User: A histidine on a strand of the target, a phage-related lytic exoenzyme from Bacillus, shares a site with an isoleucine, a phenylalanine and several acidic residues. How does this 74-residue minibinder meet it?

Target: MSVCDYKKLPRKIEPLVTPFTFHDSVTEVGEGEKFIVESHRTLTVEITGDCTSREVKFFTVTQNGKKIALEGINTSNHMFGASTLGIDEIWEFDIAGKTAVLLEVTKINGGSITIKGNAVT

Starting binder: SLPYLKEVQREARELARRLLEFGHTHPHLMSDILAFIKEYMESIQAYKEGKISEEQMRRIAAELQARGEAILSQ

Structure prediction before any mutation:
Amino acid sequence: MSVCDYKKLPRKIEPLVTPFTFHDSVTEVGEGEKFIVESHRTLTVEITGDCTSREVKFFTVTQNGKKIALEGINTSNHMFGASTLGIDEIWEFDIAGKTAVLLEVTKINGGSITIKGNAVT
Amino acid sequence: SLPYLKEVQREARELARRLLEFGHTHPHLMSDILAFIKEYMESIQAYKEGKISEEQMRRIAAELQARGEAILSQ
Repeated sequence: MSVCDYKKLPRKIEPLVTPFTFHDSVTEVGEGEKFIVESHRTLTVEITGDCTSREVKFFTVTQNGKKIALEGINTSNHMFGASTLGIDEIWEFDIAGKTAVLLEVTKINGGSITIKGNAVT
Repeated sequence: SLPYLKEVQREARELARRLLEFGHTHPHLMSDILAFIKEYMESIQAYKEGKISEEQMRRIAAELQARGEAILSQ
């Protein structure tokens, strides 16, 4: 066995940042686009818009399609939650090992909401 | 006391901010970081609800601050 074989260690893995749009200026309730997690470990989500009221619920989606509450942290006040009534917020999620993520708009009035994220490997 | 509650909340939020920034550049630690921040905030909530004394909260906060600094020093 050649000593040179130890020099074929795996290539350095650089973090991949994947932008994703869950909702783009929507005015009605809906589940939005489903993010397939794959090898991503973290998800940073930006919730913005001009709606006067809203509710967003956070879910992981299992391999058999079931929605299960996904807890994250609001980066402005450091409170944990699986939902928010707020706007102009940034949330962090640990998504390692999850199958998929949905960020469902369950209530919205008086304008639109946009929800975008960046997932990191 | 209310002044101490505000003080310990401020200290926890500042450490949480630093830990979240650190986790962005060390994503393999983010799960541990979120679990740690949760433990800290739950401890403060217990103090706020009167479930632990101010003396107990001071001891817990000192330990949590030291643990958070240890994470940041990795």

Model: Every structure and outcome here is computed, not measured. On binder helix 1, Ala16 rests against that histidine, target His78, while Leu20 meets target Ile73 and His24 hydrogen-bonds to target Glu92. Helix 2 contributes Met30, Ser31, Leu34, Ile37 and Lys38. Each candidate is compared with the working design, the best so far.

User: Binder Arg17, on helix 1, grazes target His78. Gain, loss or no change from Arg17 to Leu?

Model: A predicted loss. No reliable binding pose emerges, so contacts cannot explain it.

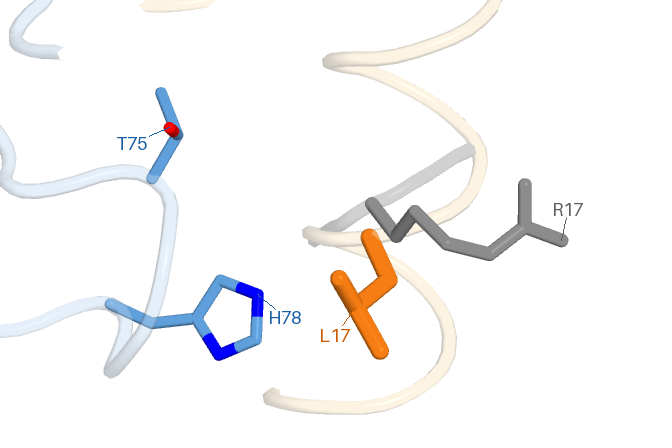
Arg17 to Leu near target Thr75 and His78, with the old side chain gray, the new one orange and target residues blue. Here and below, any dashes link polar atoms that lie close in one sampled model; some don't hold up in repeat predictions, and the text doesn't count them.

User: Binder Leu34, on helix 2, lies against target Phe93 and Asp94. What's the verdict on Leu34 to Val?

Model: Unfavourable, with much weaker predicted binding and an uncertain pose. Valine is shorter and less suited to helices, so it may fail to fill leucine's space.

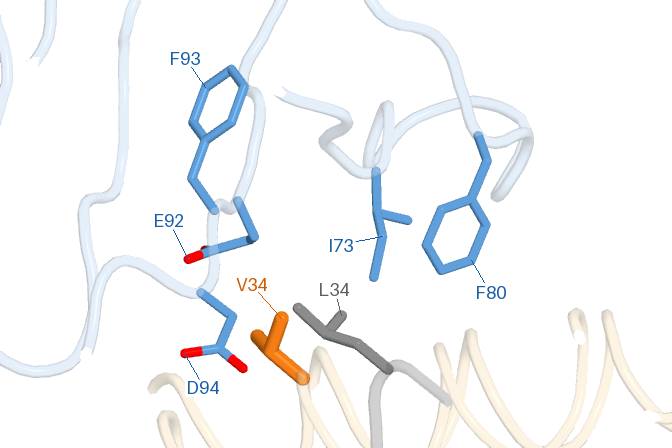
Leu34 to Val among target Ile73, Phe80, Glu92, Phe93 and Asp94.

User: Binder His28, on helix 2, brushes target Arg41. Does His28 to Gln enhance binding?

Model: No, predicted binding is about the same. Glutamine keeps that faint contact, which probably contributes little.

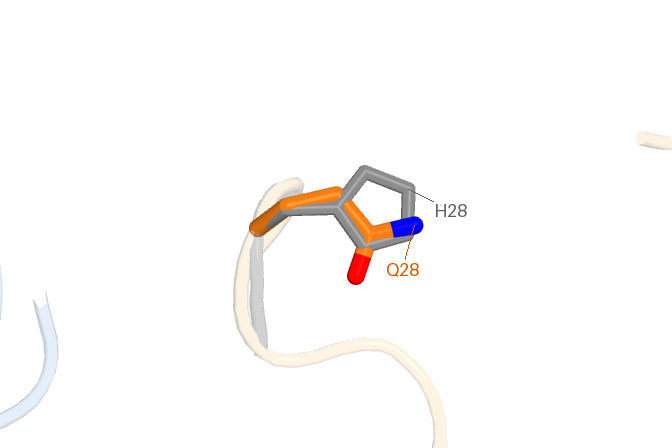
His28 to Gln, with the old binder laid onto the new pose.

User: Binder Arg13, on helix 1, just reaches target Asn77 and His78. Would Arg13 to Thr compromise the hold?

Model: Unlikely; the modelled hold stays much the same. Threonine still skims His78, suggesting arginine's length is unnecessary here.

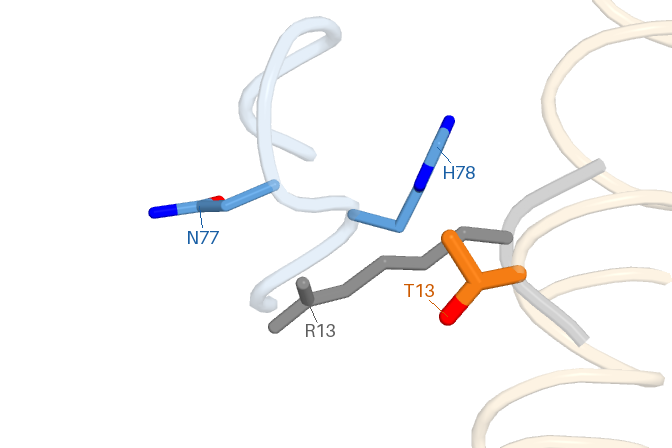
Arg13 to Thr beside target Asn77 and His78.

User: Back to binder Leu34, against target Phe93 and Asp94. Gain, loss or no change from Leu34 to Glu?

Model: A large predicted loss, with no dependable pose. A negative charge is probably costly among hydrophobic residues and so near Asp94.

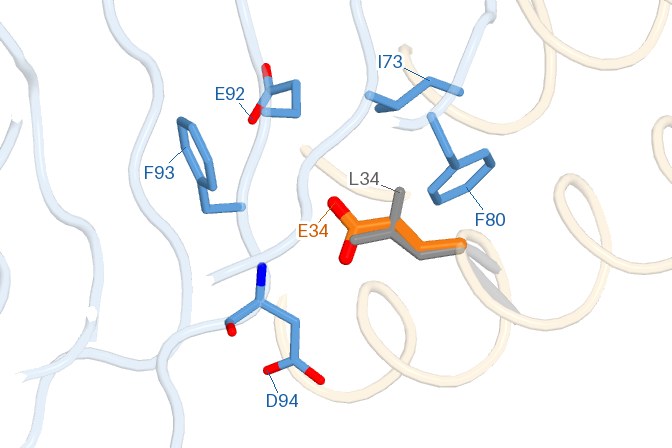
Leu34 to Glu laid onto the earlier pose, with target Ile73, Phe80, Glu92, Phe93 and Asp94.

User: Binder Leu20, on helix 1, presses against target Ile73. What's the verdict on Leu20 to Ala?

Model: Unfavourable: computed binding is far weaker, and the binder cannot be placed with confidence. Alanine's methyl group is probably too small to keep the hydrophobic contact with Ile73.

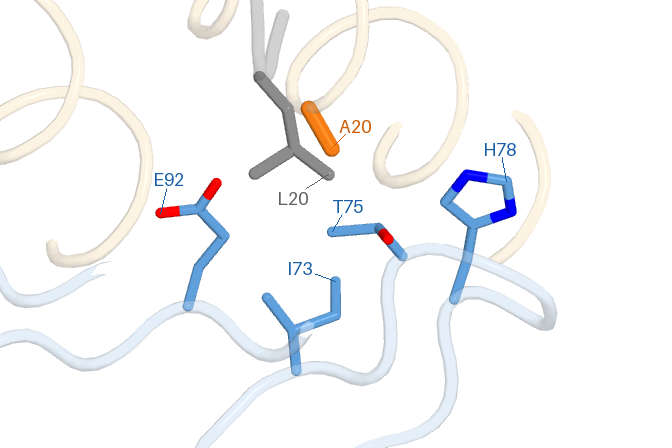
Leu20 to Ala near target Ile73, Thr75, His78 and Glu92.

User: Binder Ala16, on helix 1, sits against target His78. Does Ala16 to Phe enhance binding?

Model: No, predicted binding is essentially unaltered. The ring also lies against His78, so there seems to be room for bulk but no reward. The starting binder remains the working design.

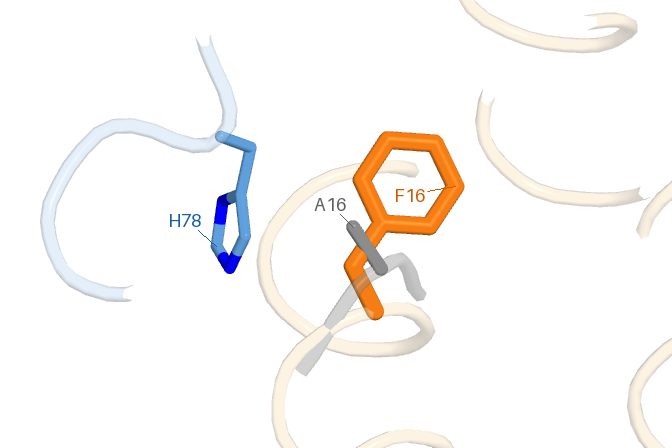
Ala16 to Phe beside target His78.

User: Binder Arg17 has that glancing contact with target His78. Would Arg17 to Asp compromise the hold?

Model: Unlikely; the hold is predicted to tighten. Aspartate hydrogen-bonds to His78, which leucine's side chain cannot do, and that bond plausibly explains the gain. This candidate becomes the working design.

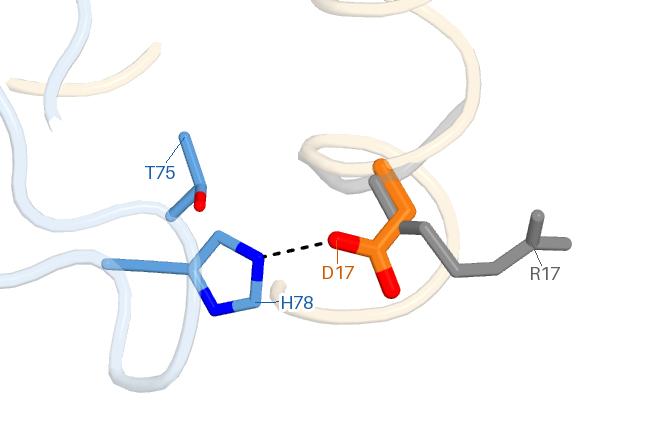
Arg17 to Asp near target Thr75 and His78.

User: In this working design, binder Arg13 lies more fully against target His78. Gain, loss or no change from Arg13 to Leu?

Model: A large computed loss. Leucine still rests against His78, and binder Ser31 gains packing with target Asp94, so the contacts do not account for the drop.

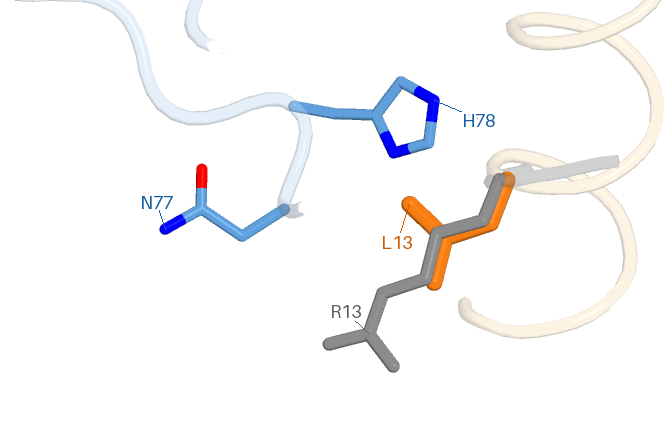
Arg13 to Leu beside target Asn77 and His78.

User: Binder Lys38, on helix 2, forms a salt bridge with target Glu71 and leans on target Phe80. What's the verdict on Lys38 to Gln?

Model: Unfavourable, with far weaker predicted binding and no trustworthy pose. Neutral glutamine cannot form the salt bridge, which suggests the positive charge matters.

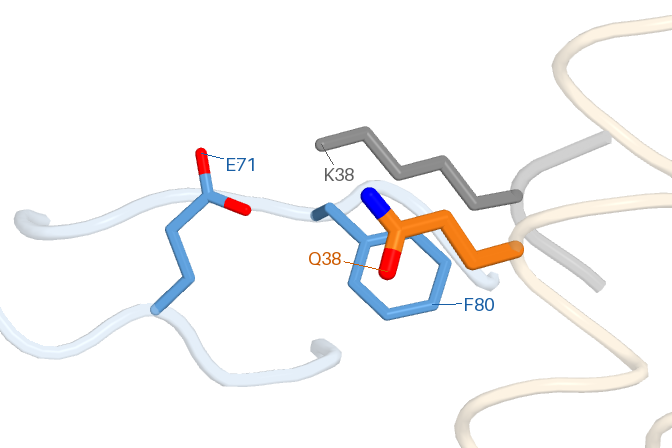
Lys38 to Gln near target Glu71 and Phe80.

User: Binder Arg13 still lies against target His78. Does Arg13 to Ser enhance binding?

Model: Yes, it enhances modelled binding, and Ser13 joins Asp17 in the working design. Serine only grazes His78, so no new contact explains this. A small polar residue may suit the position, consistent with threonine being tolerated and leucine faring badly, though the threonine candidate lacks Asp17.

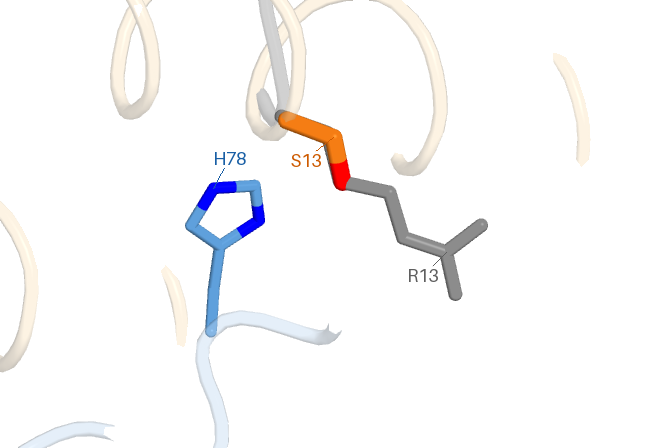
Arg13 to Ser beside target His78.

User: Binder Ile37, on helix 2, nestles against target Ile73 and Phe80. Would Ile37 to Glu compromise the hold?

Model: Yes, the predicted hold weakens greatly, and the pose becomes uncertain. Burying a carboxylate against these nonpolar side chains would probably strip it of water without supplying a partner.

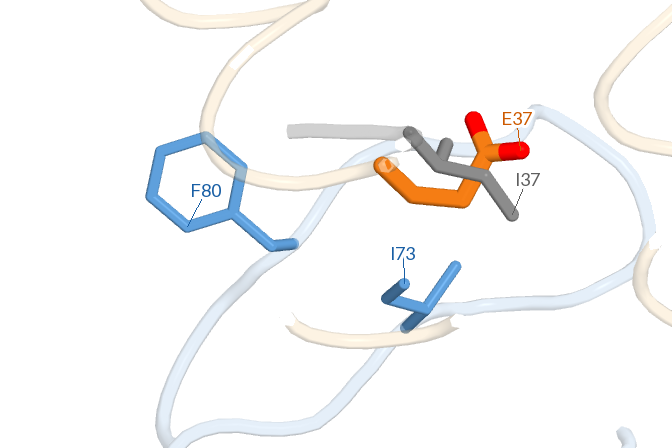
Ile37 to Glu near target Ile73 and Phe80.

User: Binder Gly23, on helix 1, has no lasting contact with the target. Gain, loss or no change from Gly23 to Ser?

Model: A predicted gain, and the mutation is kept. Serine lightly touches target Glu92. Binder Met30 now rests against target Asp94, while binder Ser31 loses its hydrogen bond to that residue. Replacing flexible glycine may steady the helix, or the shifted packing may help.

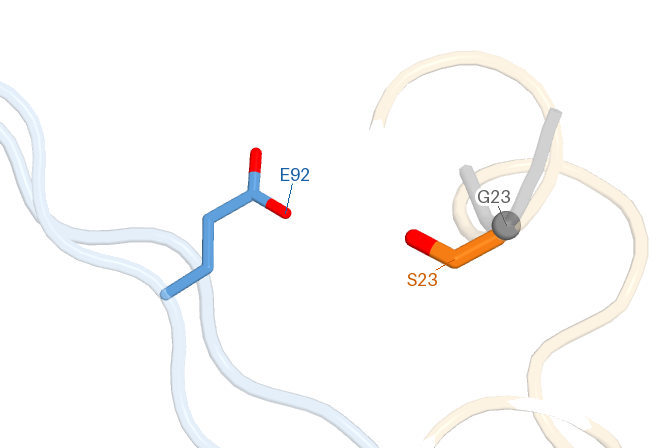
Gly23 to Ser beside target Glu92.

User: Binder Phe36, on helix 2, makes no consistent target contact. What's the verdict on Phe36 to Thr?

Model: Favourable: computed binding improves, and Thr36 enters the working design. Threonine makes no consistent contact either, so the effect may be indirect, perhaps through how the binder's helices sit together.

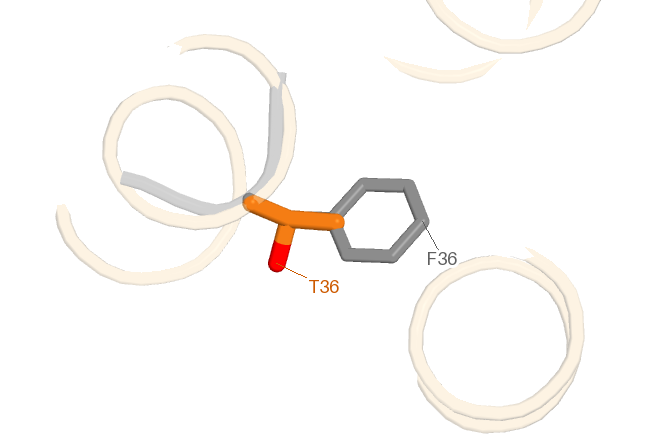
Phe36 to Thr on the binder.

User: Binder His28 now lies against target Arg11 and Arg41, and hydrogen-bonds to Arg11. Does His28 to Tyr enhance binding?

Model: No, predicted binding hardly changes, so His28 stays. Tyrosine keeps the packing against Arg41 but loses Arg11, suggesting that the hydrogen bond is dispensable or that the larger ring compensates.

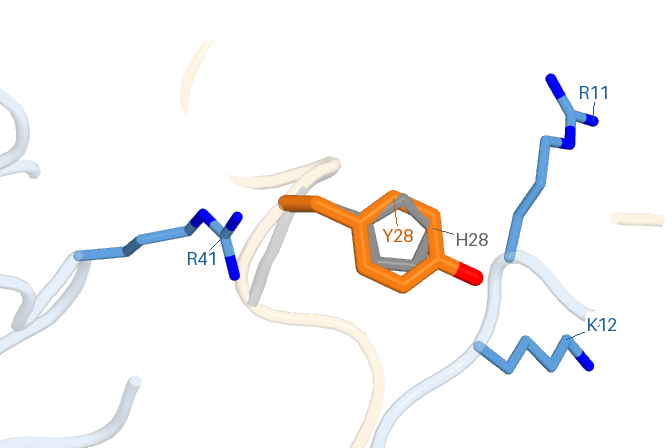
His28 to Tyr near target Arg11, Lys12 and Arg41.

User: Binder Leu20 now contacts target Ile73 and Thr75. Would Leu20 to Tyr compromise the hold?

Model: Yes, the modelled hold is far weaker. Tyrosine keeps those contacts, reaches target His78 and Glu92, and hydrogen-bonds to His78. Binder Ser13 and His24 also gain hydrogen bonds, to target His78 and Thr44 respectively. However, binder Asp17 loses its bond to His78, binder Leu34 parts from target Ile73, and binder Ile37 from target Phe80. The bulky ring probably displaces interactions worth more than those it adds.

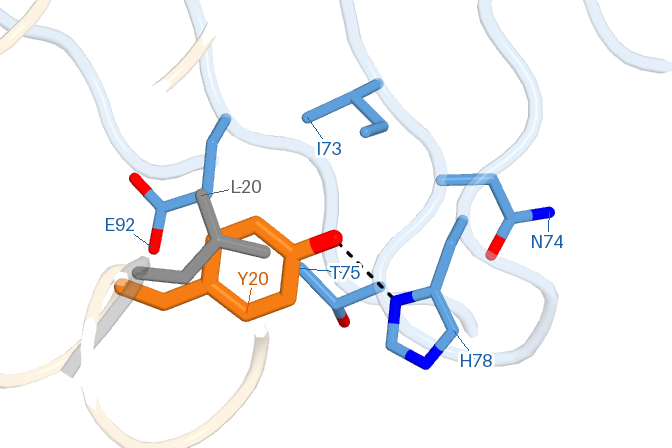
Leu20 to Tyr among target Ile73, Asn74, Thr75, His78 and Glu92.

User: Which design ranks best overall?

Model: The one combining Arg13 to Ser, Arg17 to Asp, Gly23 to Ser and Phe36 to Thr. It is predicted to bind far better than the start, with a confidently modelled interface.

Final binder: SLPYLKEVQREASELADRLLEFSHTHPHLMSDILATIKEYMESIQAYKEGKISEEQMRRIAAELQARGEAILSQ

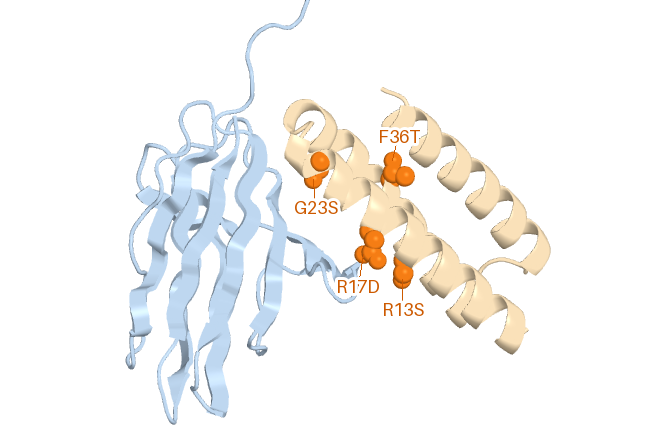
The final complex, with the target pale blue, the binder pale orange and side chains that differ from the start as orange spheres.

User: So what does this target want from a binder?

Model: The predictions favour a closely fitted hydrophobic centre, with binder Leu20, Leu34 and Ile37 covering the patch around target Ile73 and Phe80. Beside it they favour matched polar partners: a positive Lys38 for target Glu71, and a hydrogen-bonding Asp17 for target His78. Binder His24 bonds to target Glu92, and binder Pro27, Met30 and Met41 add packing, though no candidate tests their importance.

Small polar residues are favoured at binder positions 13, 23 and 36, despite little or no target contact, while positions 16 and 28 tolerate the replacements tried. The predictions argue against shrinking Leu20 or Leu34, enlarging Leu20 to tyrosine, putting an acid at 34 or 37, neutralising Lys38, or placing leucine at 13 or 17.